The target is an OsmC family protein from *Halomonas lutea*.

Target sequence: MGISVTTERNGTLRQQVQVDSFESFVTDAPLEFGGEASAPDAHDHFDLSLGVCKADDCDHLCTAQGTSLQGVTAHVLRDDSKERQGIYRLDVTLTFHGIEDEASAKRLHEITDRCPIHRLMTASQVEITSHVDLA

Starting binder, 70 residues: MSLREQAREVLARLVRRAEEAGYDRVDRLARYLERKRERYASLGALDSEEGYDRFVERMARIVERVLARQ

The predicted pose of the binder on its target:
């Protein structure tokens, strides 16, 4: 199954995204690239994958430790001002709901730096193969 | 006037220039540029002259590209 990204119509940059059998959603391009900024773009999806991973990791760890965690919010800020020079910065802030001790929150934060997506972005050799089909 | 306030004024001027050039979706452009300003502010970029200058240059380039496509 996998992921399918299909152009919505000629002349637009909106795309329909299908992940396996989940409900589909739309992406769009930024205004400066000719889109309408009507939906999250590719950079937004890249960044949010990290946020999801960090929040997941925190929730998993807290459940295993039996803490009173009520939830986690991961806020991800992008600084892509030097992207053309090969520098892409993501600033993640984790908010732990229901934990009253700042020292405990900091310890949890330090552990989440090892989440799988973090490692994928910073330490993995990514191999990409491309093929062409006609329809 | 603070750099943050100056940033808001620059955006207003850029949107007015786009409208004068015939761009008809000015509300969309204004909201898009405001979202960018909020991101730069959150990063602390509008707290220095260098960050402010980079912000202004980038916003102007966005408007230029938007107008070139109409």

Every structure here was predicted, and every verdict on binding was computed from those predicted interfaces rather than measured.

The first design made two changes on the binder's third helix, R58K and R69E. Following R58K and R69E, the complex with the target was predicted to be less stable than with the starting binder, which remained the best design so far. R58 had formed a salt bridge with the target's D80, and R69 had rested against the target's F33 and G34. The variant's own placement on the target could not be modelled reliably, so its new contacts are unknown. Lysine kept the positive charge at 58, whereas glutamate reversed it at 69, beside a target loop that also holds the acidic E32. That reversal may have hurt, though the two changes were not separated.

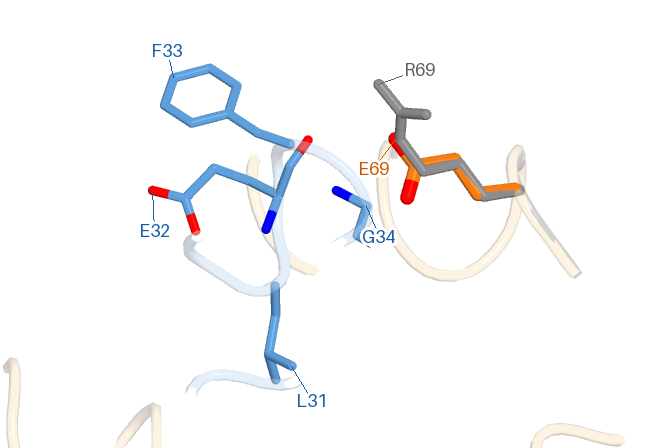
R69E laid onto the earlier design's pose, with the old side chain in gray, the new one in orange and the target's L31, E32, F33 and G34 in blue. Here and below, any dashes link polar atoms that lie close in one sampled model; some don't hold up in repeat predictions, and the text doesn't count them.

The next design changed two arginines on the second helix, R28K and R39L. Together they appeared detrimental to predicted binding, and the starting binder was kept. R28 had lain against the target's L31 and E36 and formed a salt bridge with E36. R39 had sat near the target's R78, a positive charge facing a positive charge. Removing that repulsion might have been expected to help, so the old contacts at 39 don't explain the result. Lysine could still have paired with E36, but no dependable pose was available to show whether it did.

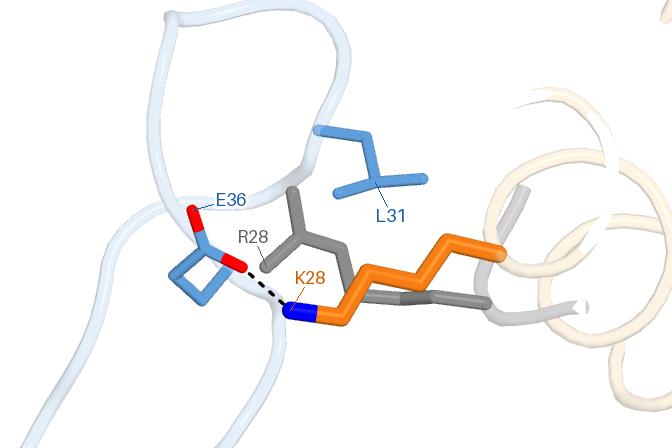
R28K, with the target's L31 and E36.

Another design paired L29A with S42H, both on the second helix. What happened to predicted binding with L29A and S42H was that it went down, so the starting binder stayed in place. Both original residues had made only slight contact, L29 with the target's L31 and S42 with the target's L77. Alanine offers less nonpolar surface than leucine, and histidine is much bulkier than serine. Either could have contributed, but the variant's position was too uncertain to say which.

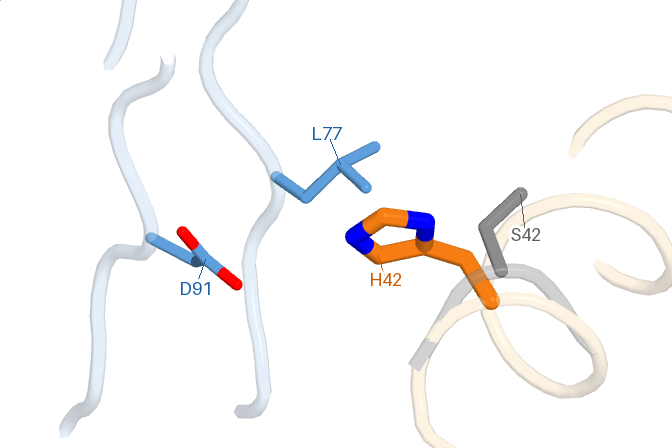
S42H, with the target's L77 and D91.

Three changes came next: L43I on the second helix, and V66A and R69Q on the third. Following L43I, V66A and R69Q, the complex with the target was predicted to be less stable, and the starting binder was again retained. L43 had covered the target's L77 and D79, V66 had touched L31, and R69 had rested against F33 and G34. Isoleucine is about as large and greasy as leucine, whereas V66A gave up nonpolar surface and R69Q gave up a positive charge. Those two losses are a plausible reason, but the model did not settle on a pose that could confirm it.

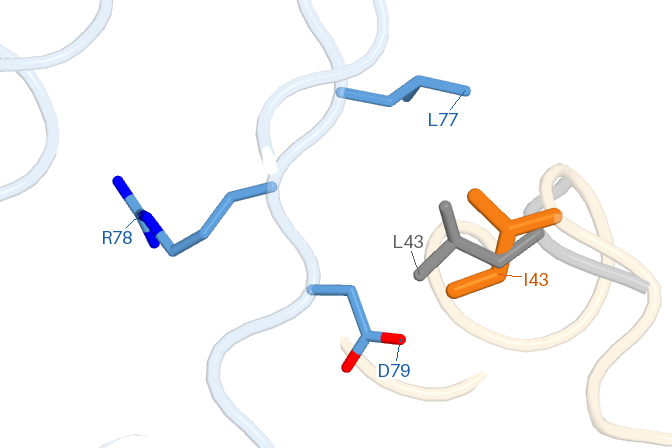
L43I laid onto the earlier design's pose, with the target's L77, R78 and D79.

The following design combined R31E and S42A on the second helix. These changes appeared beneficial to predicted binding, and the design became the best so far. Position 31 had no steady contact with the target before or after. At 42, serine had only grazed the target's L77, while alanine settled against it. Alanine lacks serine's polar hydroxyl, which probably suits a leucine neighbor better. The contacts therefore point towards S42A, although R31E was never tested apart from it.

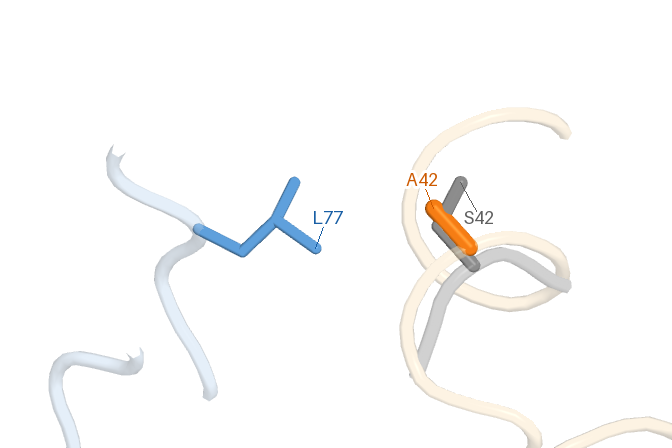
S42A, with the target's L77.

From there, a design tried A42I on the second helix with I62K and V66F on the third. What happened to predicted binding with A42I, I62K and V66F was that it went down sharply, and the R31E and S42A design was kept. A42 had touched the target's L77, I62 had touched E32, and V66 had touched L31. Lysine at 62 could in principle have attracted the acidic E32, so charge gives no obvious reason for the drop. The added bulk at 42 and 66 may have been too much for the space available, but no trustworthy pose was produced to check.

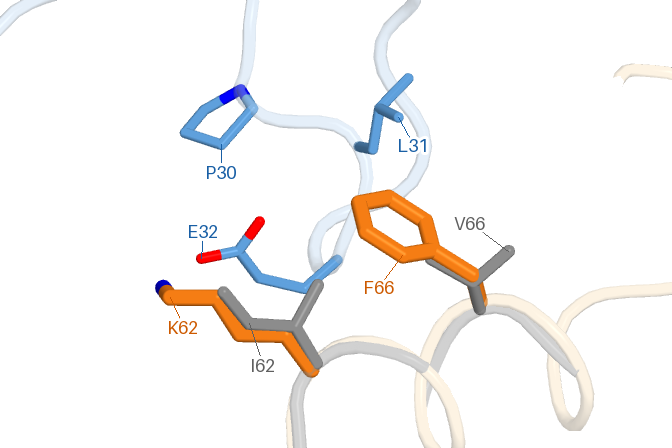
V66F and I62K laid onto the earlier design's pose, with the target's P30, L31 and E32.

R35W and L43A, both on the second helix, formed the next design. Following R35W and L43A, the complex with the target was predicted to be less stable, so the best design so far did not change. R35 had brushed the target's A37, and tryptophan held no steady contact there. L43 had covered L77 and D79, whereas alanine only skimmed L77 and R78. Elsewhere, the binder's R25 gained a salt bridge with the target's E36, Y40 gained a hydrogen bond to D80, and R28 exchanged its salt bridge with E36 for a hydrogen bond to that residue's backbone. The lost nonpolar surface at 43 may have outweighed these gains.

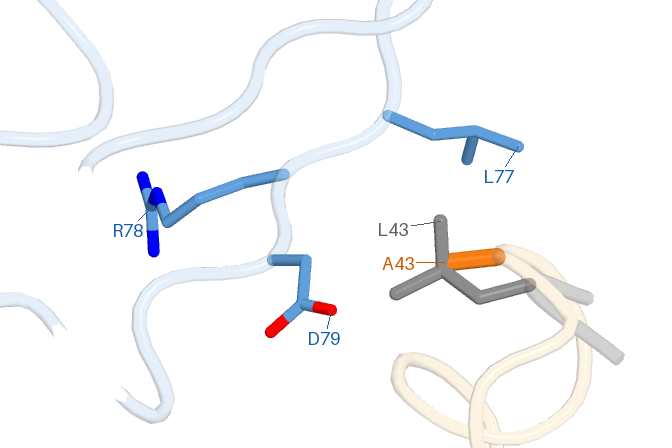
L43A, with the target's L77, R78 and D79.

L43A then returned with a different partner, Y32V, also on the second helix. Y32V and L43A together appeared strongly beneficial to predicted binding, and this design was carried forward as the new best. Y32 had spread over the target's P30, L31, E32 and A37, with a hydrogen bond to E32; V32 touched only L31. The binder's pose shifted, and A43 now rested against the target's H75 and L77. R39 gained a salt bridge with D44, and R28 now bonded to the backbone of E36 in place of its salt bridge there. On the other side, contacts from A42 to L77 and from I62 to E32 were lost, and K36 came near the like-charged R78. Two smaller side chains may have let the helix settle into this new position, but neither change was tested alone on this background.

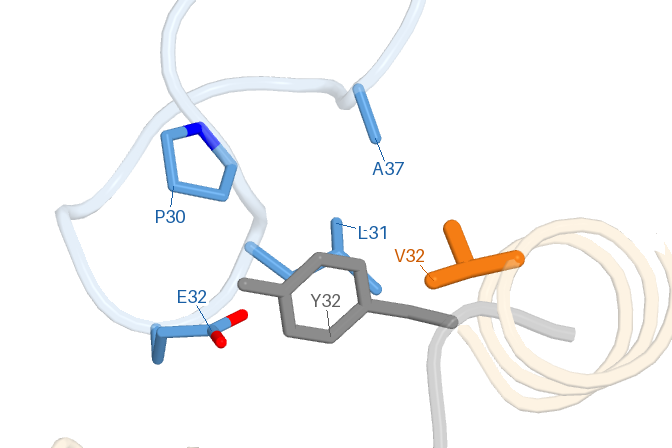
Y32V, with the target's P30, L31, E32 and A37.

On the shifted pose, a design changed R25L in the loop before the second helix, and Y40Q and A43W on the helix itself. What happened to predicted binding with R25L, Y40Q and A43W was that it went down sharply, leaving the best design so far as it was. R25 had formed a salt bridge with the target's E36, Y40 had lain against L77, and A43 had touched H75 and L77. Leucine cannot pair with an acid, glutamine is more polar than a leucine neighbor would favor, and tryptophan is far larger than alanine. Any of these could be responsible, and the variant's pose was too unclear to choose among them.

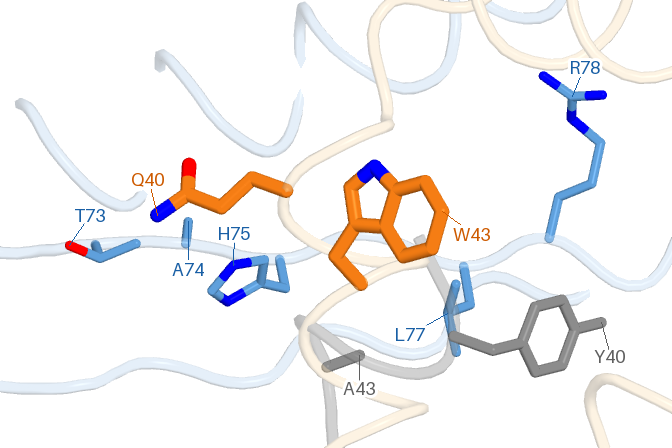
A43W and Y40Q laid onto the earlier design's pose, with the target's T73, A74, H75, L77 and R78.

A simpler design kept R25L and paired it with A43L. Following R25L and A43L, the complex with the target was predicted to be much less stable, and the best design so far stood. A43L restored the residue the starting binder had carried, but the pose around it had since changed. Leucine may now have been too large where alanine met H75 and L77. Losing the charge that R25 offered the target's E36 remains another possibility, and the model gave no firm pose to decide between them.

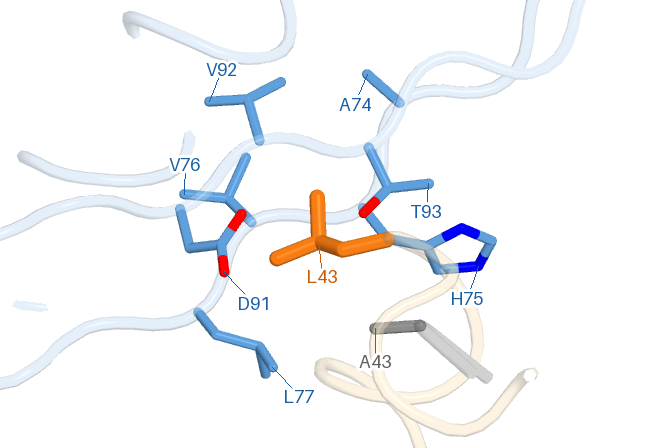
A43L laid onto the earlier design's pose, with the target's A74, H75, V76, L77, D91, V92 and T93.

R39M and A42S came next on the second helix. The pair appeared detrimental to predicted binding, so neither change was carried forward. R39 had formed a salt bridge with the target's D44 while also sitting near R78. Methionine, having no charge, could not keep that bridge and rested against H75 instead. Position 42 touched H75 both as alanine and as serine. The lost bridge is thus the clearer change, though A42S was not ruled out as a contributor.

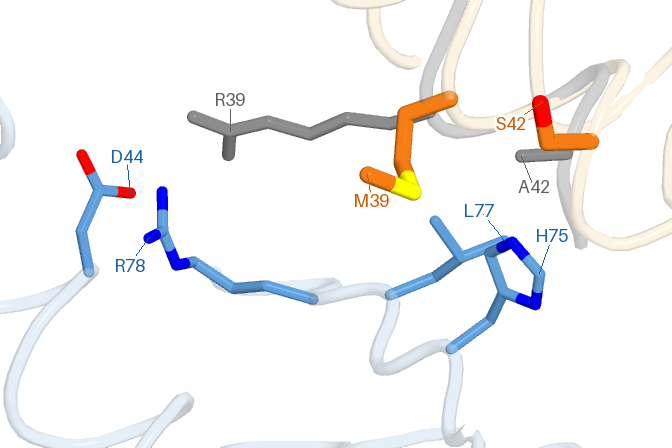
R39M and A42S, with the target's D44, H75, L77 and R78.

A42S was then paired with L29A. What happened to predicted binding with L29A and A42S was that it went down sharply, and the best design so far was kept. L29 had rested against the target's L31, and A42 against H75. Cutting leucine down to alanine probably gave up useful nonpolar surface, while serine put a polar group where alanine had been. With no dependable pose, the share of each change is unknown.

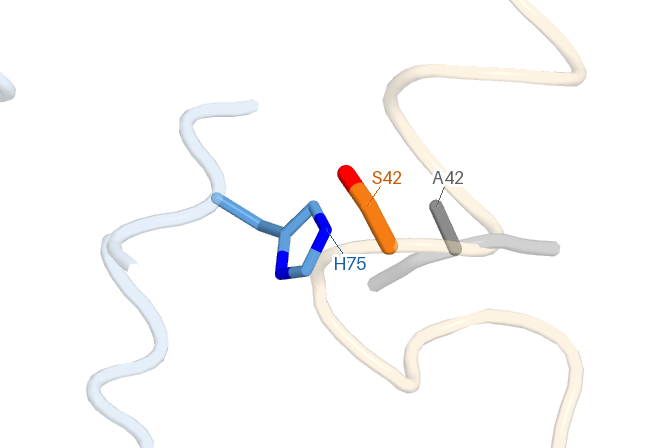
A42S laid onto the earlier design's pose, with the target's H75.

The next design changed M1D and S2T at the start of the chain and K36E on the second helix. Following M1D, S2T and K36E, the complex with the target was predicted to be more stable, and this design became the best so far. Positions 1 and 2 had no steady contact with the target before or after. K36 had sat near the target's R78, and E36 made no steady contact. Removing a like charge from beside R78 is the likeliest reason, even though R58 lost a contact with the target's D79. The three changes were never separated.

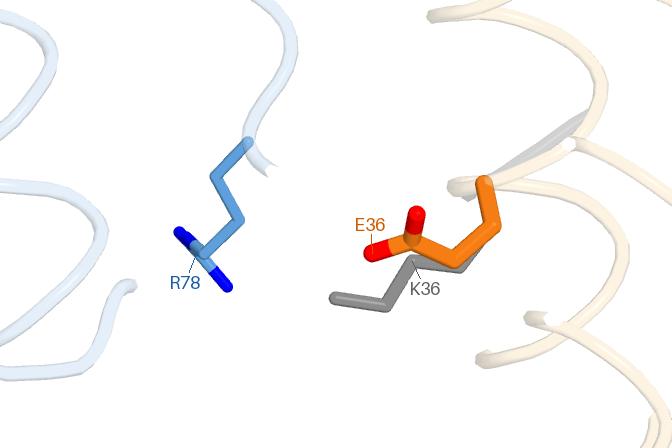
K36E, with the target's R78.

R35T and A42Y followed on the second helix. Together they appeared strongly detrimental to predicted binding, and the best design so far remained in place. R35's side chain had formed a hydrogen bond to the backbone of the target's A37, and threonine kept no steady contact. At 42, alanine's backbone had bonded to H75; tyrosine still touched H75, but that bond was gone. New polar contacts formed elsewhere: R28 with the backbone of A37, R54 with D79, and R58 with E32. They did not make up the difference. Tyrosine's bulk may have disturbed a site that suited alanine.

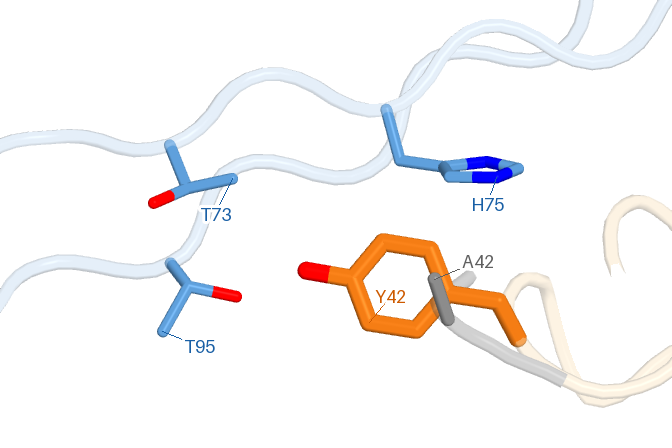
A42Y, with the target's T73, H75 and T95.

Next came R39H and Y40F, neighbors on the second helix. What happened to predicted binding with R39H and Y40F was that it went down sharply, so the best design so far held. H39 lost the salt bridge with the target's D44 and only skimmed L77. F40 still rested against L77, as Y40 had, but without tyrosine's hydroxyl. R54 also reached the target's R89, and I62 touched E32. The missing bridge from 39 is the more visible loss, though a cost from Y40F cannot be excluded.

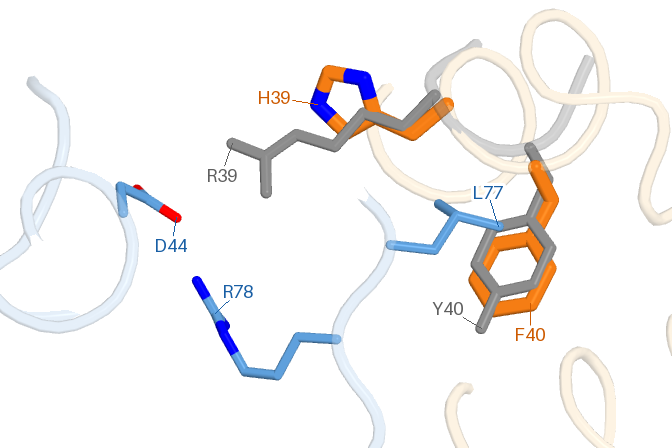
R39H and Y40F, with the target's D44, L77 and R78.

Another design changed R25M in the loop and R39E on the second helix. Following R25M and R39E, the complex with the target was predicted to be much less stable, and neither change was kept. R25 had made light contact with the target's L31, G35 and E36. R39 had bridged to D44, and glutamate would instead bring a negative charge towards that aspartate. Repulsion there is a reasonable inference, but no reliable pose was available to test it.

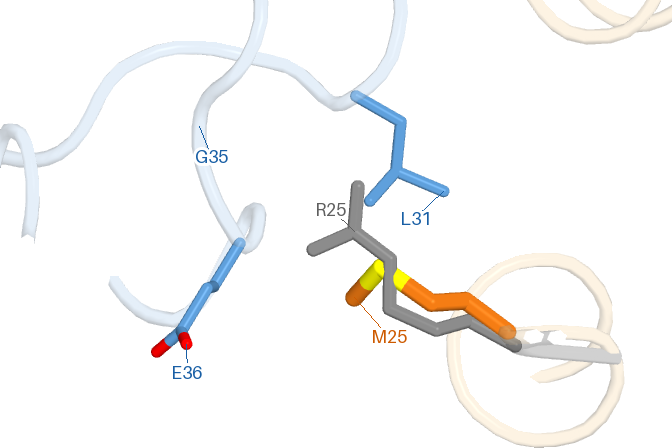
R25M laid onto the earlier design's pose, with the target's L31, G35 and E36.

L29F and A43L were then combined on the second helix. The pair appeared strongly detrimental to predicted binding, and the best design so far was unchanged. F29 still lay against the target's L31, while L43 moved from H75 and L77 to L77 and D79. R39 lost its salt bridge with D44, Y40 lost L77, and A42 exchanged H75 for L77. R28 and R58 gained polar contacts with A37's backbone and with E32. The larger side chains probably displaced contacts the helix had relied on, though which one did so is unresolved.

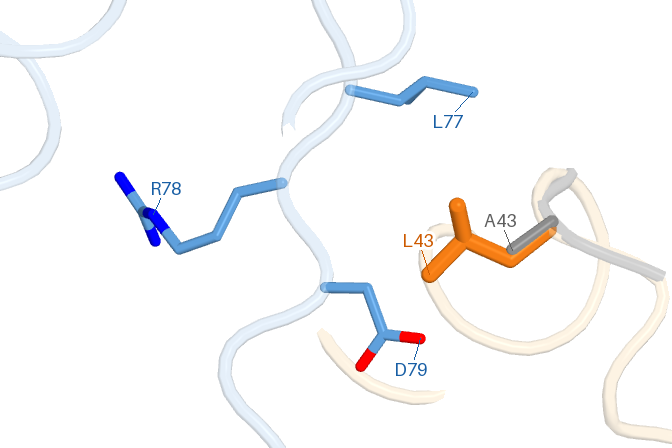
A43L, with the old binder laid onto the new pose and the target's L77, R78 and D79.

R25H in the loop was next tried with V66K on the third helix. What happened to predicted binding with R25H and V66K was that it went down sharply, and the best design so far stayed. R25 had brushed the target's L31, G35 and E36, while V66 had rested against L31 and E32. Lysine could approach the acidic E32, but its charge is a poor match for the leucine beside it. That may be the reason, although the pose was unresolved and R25H may also have cost something.

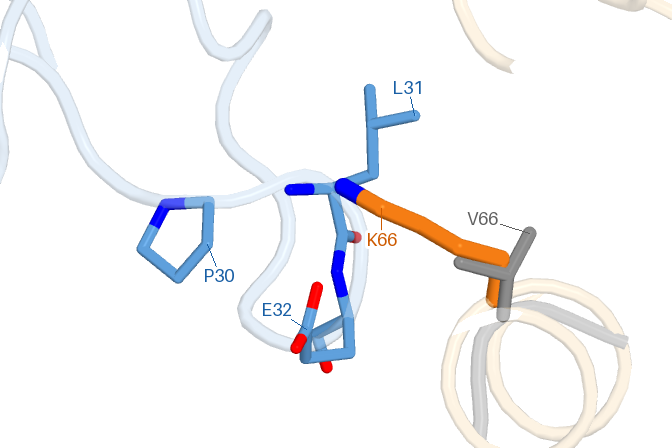
V66K laid onto the earlier design's pose, with the target's P30, L31 and E32.

D1M, which undid an earlier change at the start of the chain, was then joined by R39S on the second helix. Following D1M and R39S, the complex with the target was predicted to be less stable, and the best design so far was not replaced. Position 1 touched nothing steadily in either form. R39 lost its salt bridge with the target's D44, and serine, short and uncharged, merely grazed L77. The lost bridge is the likeliest reason.

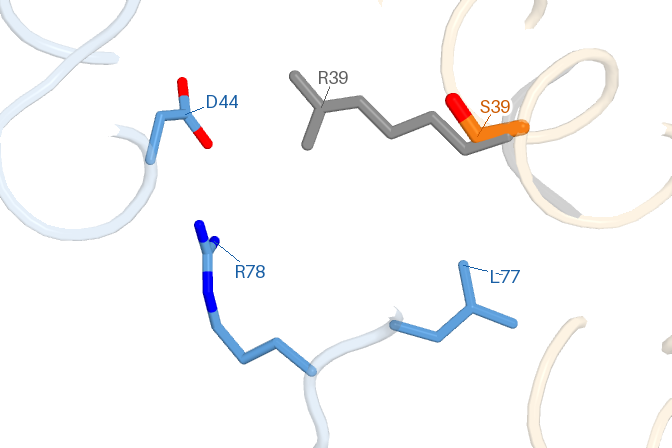
R39S, with the target's D44, L77 and R78.

The best design overall was therefore the one that introduced M1D, S2T and K36E. It also carried R31E, Y32V, S42A and L43A, and its predicted binding was far better than that of the starting binder.

Final binder: DTLREQAREVLARLVRRAEEAGYDRVDRLAEVLERERERYAAAGALDSEEGYDRFVERMARIVERVLARQ

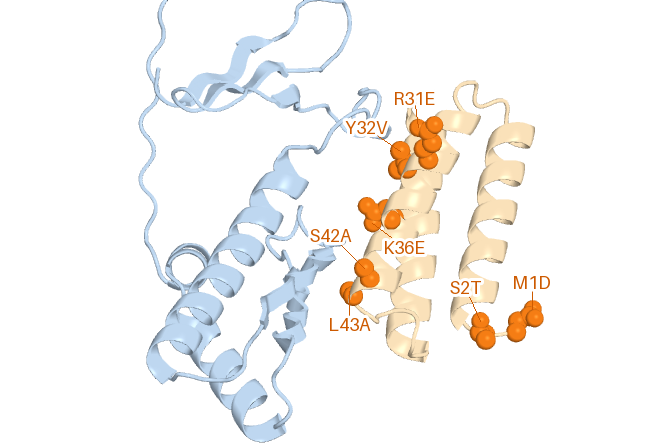
The whole final complex, with the target in pale blue, the binder in pale orange and the side chains that differ from the start as orange spheres.

For this target, the predictions favor a second helix with small, nonpolar residues where it meets H75 and L77. Alanine did best at 42, where serine, histidine, isoleucine and tyrosine all appeared in weaker designs. At 43, alanine succeeded only alongside Y32V; once the pose had shifted, leucine and tryptophan both accompanied large losses. Near the target's L31, they favor leucine at 29 and valine at 66, as smaller and larger replacements at both positions fared worse, always in combination with other changes.

Charge needs placing with equal care. Arginine at 39 is favored for its bridge to D44: methionine, histidine, glutamate and serine all came with losses, and serine's partner change touched nothing. At 36, glutamate is favored over lysine, probably because it avoids crowding R78 with another positive charge. Arginine also looks worth keeping at 25, 28, 35, 58 and 69, near E36, the backbone of A37, D80 and the loop around F33, though each was only ever changed along with something else. Tyrosine at 40, beside L77, carries the same caution. R54, R61 and R65 also meet the target in the final model, at D91, S81 and E32, but were never varied.

What the predictions advise against is bulk at 42 and 43, lost or reversed charge at 39, and positive charge at 36 facing R78.